Engineer: The target is UPF0225 protein A3750_17175, from Gammaproteobacteria: MQSDLCPCGSNTLYSKCCGPIHLGAADAETAEALMRSRYCAFVKMDSGYLIRSWHESTRPSKLTLDATNWIGLKIKSTHKGLPADLEGWVEFVARYKIDGRAHRLKENSYFKKENGTWFYVSAVES

The starting minibinder is: NLPLKFWTWRFYIRNYSGKRRRKLDITVRGRTRRQARRLAERMAKQYMQFLGGTVVRFELIRVEDD

In silico complex, binder last:
Amino acid sequence: MQSDLCPCGSNTLYSKCCGPIHLGAADAETAEALMRSRYCAFVKMDSGYLIRSWHESTRPSKLTLDATNWIGLKIKSTHKGLPADLEGWVEFVARYKIDGRAHRLKENSYFKKENGTWFYVSAVES
Amino acid sequence: NLPLKFWTWRFYIRNYSGKRRRKLDITVRGRTRRQARRLAERMAKQYMQFLGGTVVRFELIRVEDD
């Protein structure tokens, strides 16, 4: 038994947050929810979920994950990405450790909704 | 001990589709060019794994005293 709280930082149990989305029992209703679920999949090294949630235009044919000590996610802002939208942008910071030191991955990610399902497309260039 | 400096490395990235190139600047604190490069490369790997893509090349673009 690992931490019961969802790694995405929602302060909700994994079984009631990203867990159902990973199992296919629920859909991510927003781009933010998809972003949170994908972060958790990186934490859990669930490459299958990452590939399934990746938009086909940018999806890798295979994904090999390195073990990374992810230590947090913070959603900074969102633009669109609501249940009625067809695209969305999520700005976030993901934190991880290398040799005991914390580092930040800052990005603005683009998402598209197709046939009722949200997919990750790419990082936005600045 | 050598003084700590801020080293900024620019990584040129191609996404998995190969259609778009992008730049990622990573600044790390370190005592030597080699130490800073290695750390910046490990951080760039996190970006590539997480966001999708490959590093095409990279270069040191700035060094600043702490």

All structures and binding outcomes here are computational estimates, and none has been measured.

Binder G30, in strand 2, has no steady contact with the target. Does G30E help or hurt?

Analyst: It helps predicted binding, so this design becomes the parent. E30 forms a salt bridge with target R101, and binder R29 gains a backbone hydrogen bond to the same residue. The benefit need not come from charge, since replacing a flexible glycine may steady the strand.

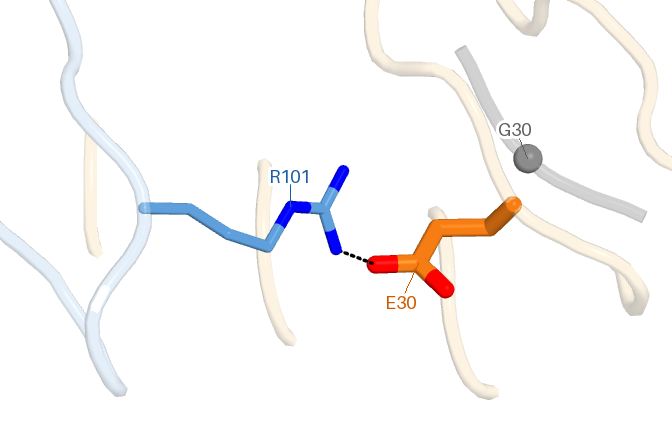
G30E beside target R101, with the old side chain gray, the new one orange and the target blue. Each close-up shows one of several predicted models, with close polar atoms joined by dashes; the description keeps to bonds found in a majority of the models.

Engineer: Binder R22 forms a salt bridge with target E107, while binder L51, in helix 1, rests against target E107 and A123. Do R22V and L51Y together improve complementarity at the interface?

Analyst: No, predicted binding worsens greatly. V22 loses the bridge and only grazes target E125. Y51 keeps target A123 and a backbone hydrogen bond to Y120, but loses E107. Giving up E107 may be costly, though neither substitution can be blamed alone.

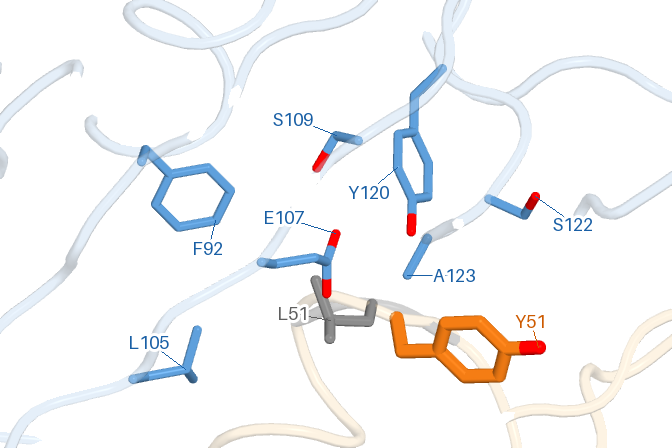
L51Y among target F92, L105, E107, Y120 and A123.

Engineer: Binder Q49 hydrogen-bonds to target D66 and the T64 backbone. Binder F50 nestles among target M35, Y39, F42, W70, F92 and L105. If we swap in Q49I and F50I, does the binder hold on any differently?

Analyst: Yes, it is predicted to lose much of its hold. No reliable bound arrangement emerges, so there are no new contacts to interpret. Removing hydrogen-bonding groups and a pocket-filling ring together may be too disruptive.

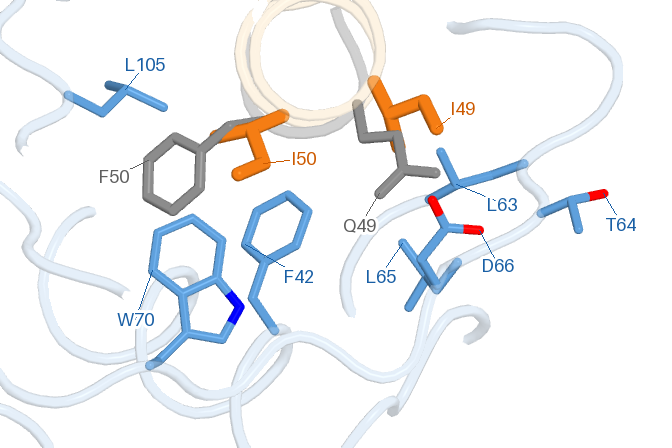
Q49I and F50I laid onto the parent's pose, near target F42, T64, D66, W70 and L105.

Engineer: What's the verdict on L51N, replacing the leucine against target E107 and A123?

Analyst: Unfavourable, with weaker predicted binding. N51 still touches target A123 and keeps its backbone bond to Y120, but the E107 contact goes, as does binder Y47's hydrogen bond to the target K106 backbone. A small polar amide probably covers this patch less well than leucine.

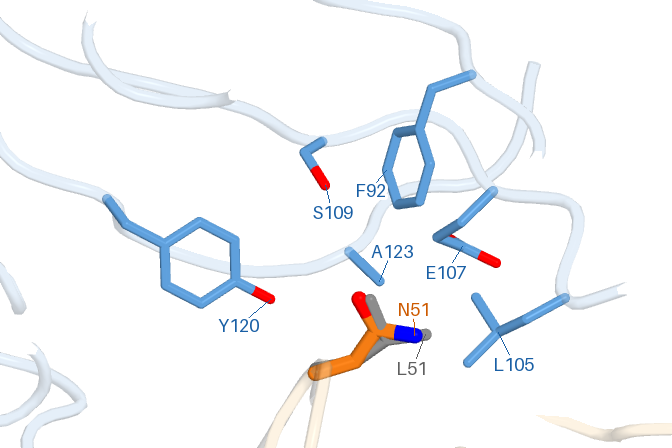
L51N near target L105, E107, Y120 and A123.

Engineer: In the parent, Y47 makes that hydrogen bond from helix 1 and also leans on target L105. Does Y47Q help or hurt?

Analyst: Neither, in the predictions, so Y47 stays. Q47 still touches target L105 and hydrogen-bonds to Y96 instead, while binder R20 gains a bond to target S122. The new contacts may offset the lost one.

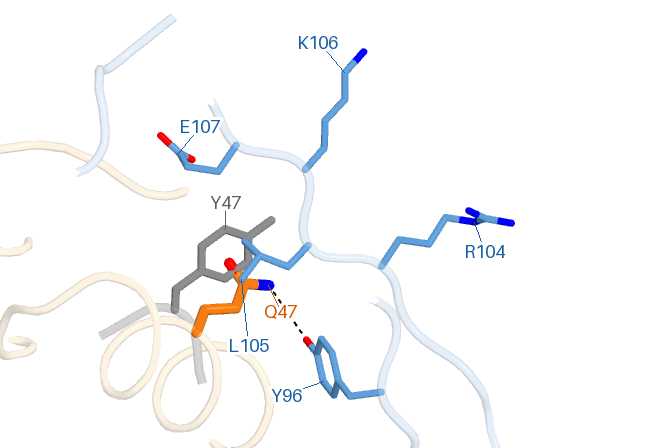
Y47Q with target Y96, L105, K106 and E107.

Engineer: Binder L39, also in helix 1, lies against target I98 and H103. Does L39Q improve complementarity?

Analyst: No, modelled binding worsens. Q39 only brushes target I98, R101 and H103. Binder R29 also loses its bond to target R101, and binder K45 its packing against target D66. This stretch of target sheet seems to prefer a hydrophobic partner.

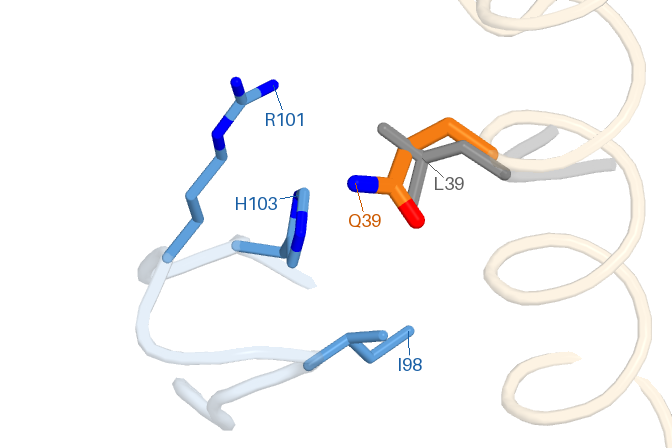
L39Q facing target I98, R101 and H103.

Engineer: Binder M43 touches target H103, and L51 sits against target E107 and A123. With M43I and L51F, does the binder hold on any differently?

Analyst: Yes, its predicted hold weakens. Yet I43 still touches target H103, and F51 adds target F92 and L105 to the leucine's contacts. Binder Y47 loses its bond to target K106, but Y47Q tolerates that loss. The contacts don't explain this result or show which substitution is responsible.

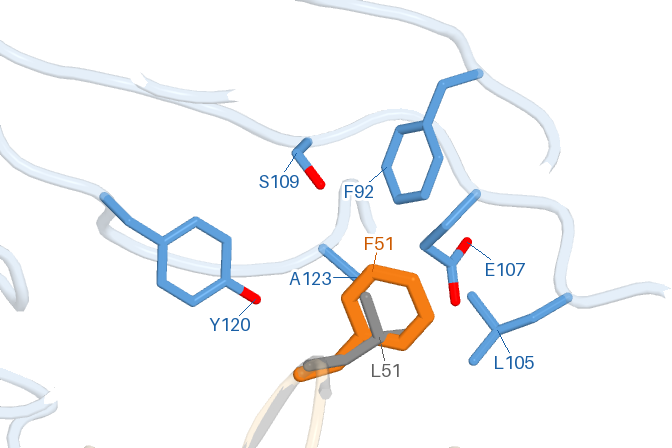
L51F among target F92, L105, E107, Y120 and A123.

Engineer: Binder Q46, in helix 1, hydrogen-bonds to target T68 and lies against T68 and Y96. What's the verdict on Q46V?

Analyst: Favourable: predicted binding improves, and V46 joins E30 in the parent. Valine gives up the hydrogen bond but keeps both packing partners and adds target W70. Binder Q49 also gains contact with target L65. A compact nonpolar side chain probably suits these aromatic neighbours better than an amide, which is costly to strip of water.

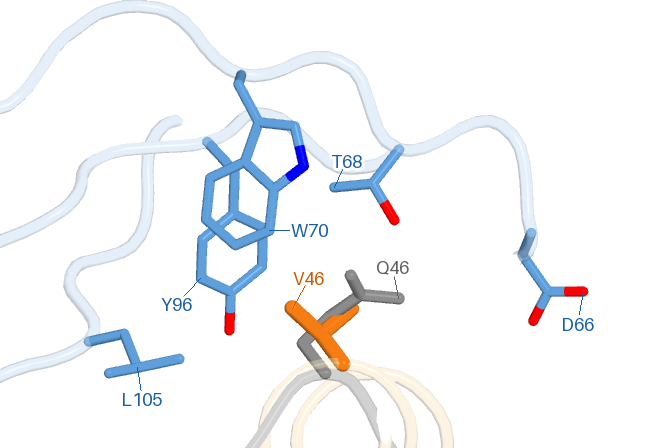
Q46V beside target T68, W70 and Y96.

Engineer: Binder F50 occupies the pocket lined by target M35, Y39, F42, W70, F92 and L105. Does F50N help or hurt?

Analyst: It hurts predicted binding badly, and the binder can no longer be placed on the target with confidence. Asparagine is probably too small and too polar for this largely aromatic pocket.

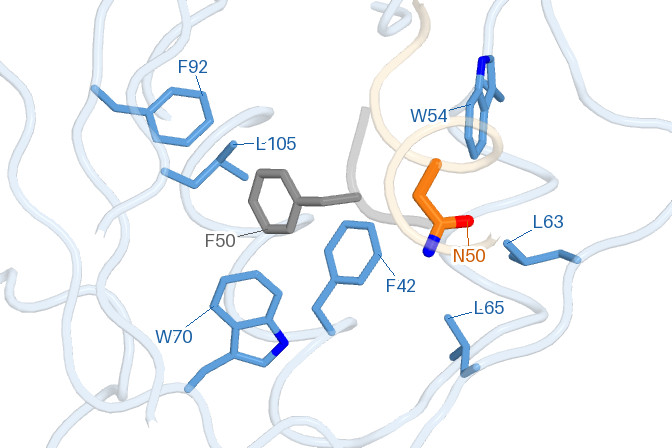
F50N with target F42, W70, F92 and L105.

Engineer: Binder E30 has its salt bridge with target R101. Does reversing the charge with E30K improve complementarity?

Analyst: No, computed binding is essentially unchanged, and E30 stays. K30 makes no lasting target contact, so the bridge looks dispensable. That supports the idea that G30E helps mainly by replacing glycine in a strand.

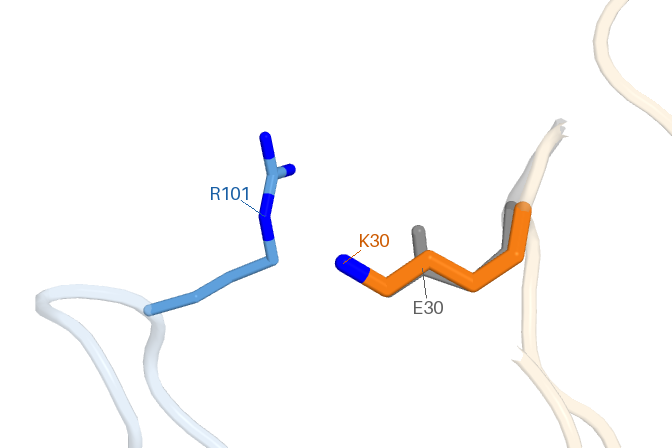
E30K beside target R101.

Engineer: Neither binder R20, in a loop, nor G53, in strand 3, has a steady target contact in the parent. If we swap in R20Q and G53F, does the hold change?

Analyst: Yes, the binder is predicted to hold on better, and both substitutions enter the parent. Q20 hydrogen-bonds to the backbone of target A123, and F53 settles against that same alanine. Binder K45 also regains packing with target D66. Two idle positions now appear to extend the interface, though their contributions can't be separated.

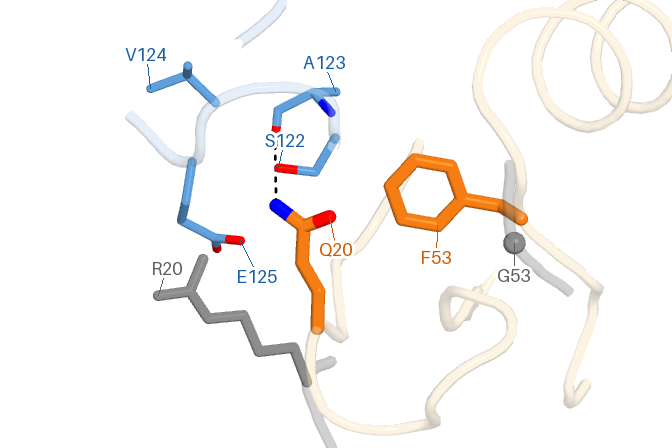
R20Q and G53F near target S122, A123, V124 and E125.

Engineer: Binder Q35 has no consistent target partner. Binder Q49 touches target L65 and D66, hydrogen-bonding to the T64 and D66 backbones and the D66 side chain. What's the verdict on Q35E with Q49E?

Analyst: Neutral. Predicted binding is about the same, so the parent stands. E35 remains uninvolved. E49 keeps its packing and backbone bond with target D66, loses the other contacts and brings like charges close. The contacts don't explain why that costs so little.

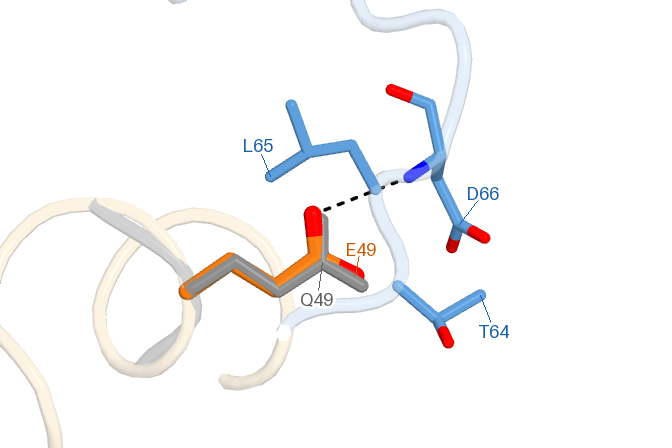
Q49E alongside target T64, L65 and D66.

Engineer: Back to binder F50 in its hydrophobic pocket: does F50I on its own help or hurt?

Analyst: It hurts predicted binding. I50 reaches target F42, W70 and L105, but no longer M35, Y39 or F92. Hydrogen bonds shift too: binder Q20 loses target A123, binder Y47 loses a bond the parent now makes to target E107, and binder Q49 trades target T64 for T68. Hydrophobicity alone seems insufficient without the ring's reach and shape.

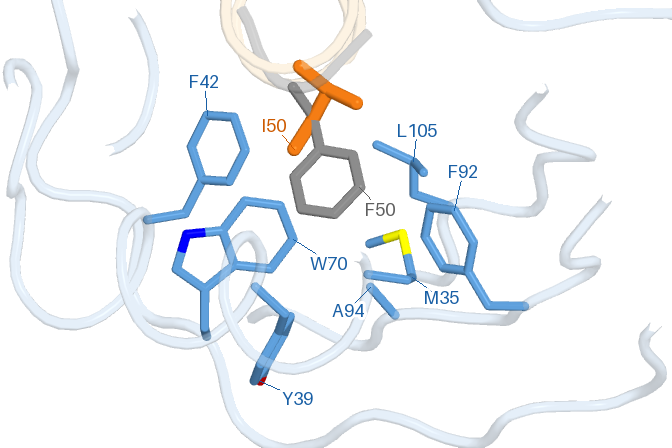
F50I among target M35, Y39, F42, W70, F92 and L105.

Engineer: Binder R22, in strand 2, pairs with target E107, while binder R33, in helix 1, has no steady target contact. Do R22K and R33L improve complementarity?

Analyst: No, expected binding is about the same, and neither is kept. K22 preserves the salt bridge and L33 stays out of the interface. Either positive side chain seems adequate opposite target E107.

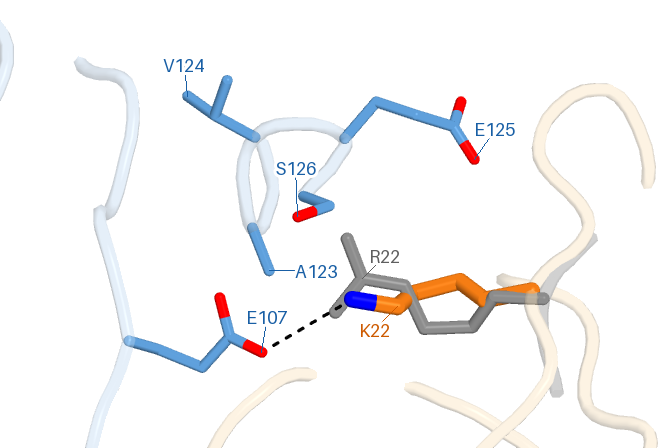
R22K with target E107, A123 and E125.

Engineer: Binder R42, in helix 1, rests on target I98 and forms a salt bridge with D99. With R42M, does the binder hold on any differently?

Analyst: Not really; the prediction is much as before, and R42 stays. M42 still rests on target I98, while binder R38 takes over the bridge to target D99. A neighbour one helical turn away may be compensating.

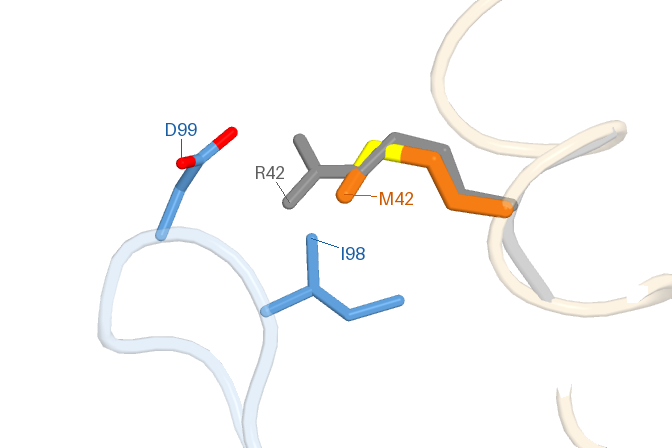
R42M beside target I98 and D99.

Engineer: Binder K45, in the same helix, lies against target D66 and forms a salt bridge with it. What's the verdict on K45T?

Analyst: Neutral, with predicted binding about the same, so K45 stays. T45 scarcely reaches target D66. The bridge probably adds little, as is common when water competes for both charges.

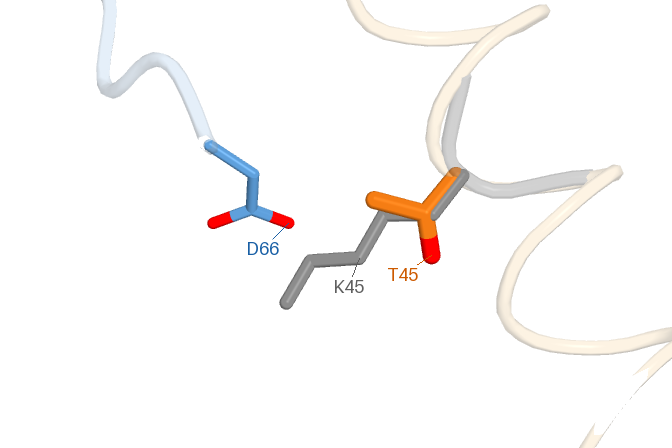
K45T next to target D66.

Engineer: Which design comes out best overall?

Analyst: The one carrying R20Q, G30E, Q46V and G53F. Its predicted binding is far better than the starting design's, and its interface is modelled with confidence. Its sequence is: NLPLKFWTWRFYIRNYSGKQRRKLDITVRERTRRQARRLAERMAKVYMQFLGFTVVRFELIRVEDD

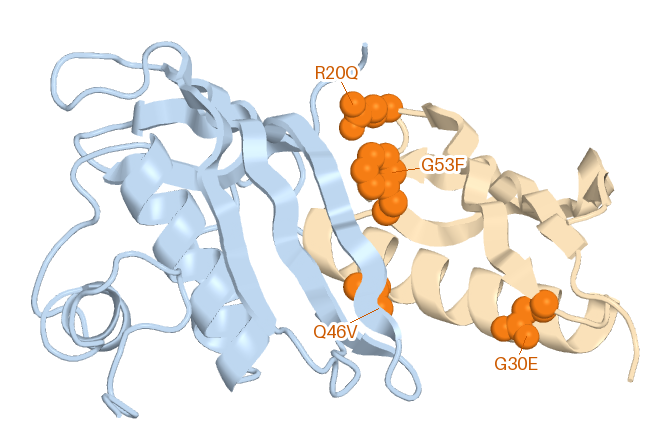
The whole final complex, with the target pale blue, the binder pale orange and the side chains at R20Q, G30E, Q46V and G53F as orange spheres.

Engineer: So what does this target want from a binder?

Analyst: The predictions favour a hydrophobic face on binder helix 1. At its centre is F50, whose ring fills the pocket around target F42, W70 and F92. Around it, they favour a compact valine at 46 against target W70 and Y96, leucine at 39 against target I98 and H103, and leucine at 51 against target L105, E107 and A123.

Beyond the helix, they favour binder Q20 and F53 together at target A123, and glutamate or lysine over glycine at 30. A positive residue at 22, facing target E107, is reasonable to keep, though its removal is never tested alone. The salt bridges from binder 30, 42 and 45 each look dispensable or replaceable, and glutamine at 47 and glutamate at 49 appear tolerated.

The predictions argue against shrinking binder F50, especially to a polar residue, and against polar amides at 39, 46 or 51. Aromatic rings at 51 also deserve caution, although both appear only alongside another substitution.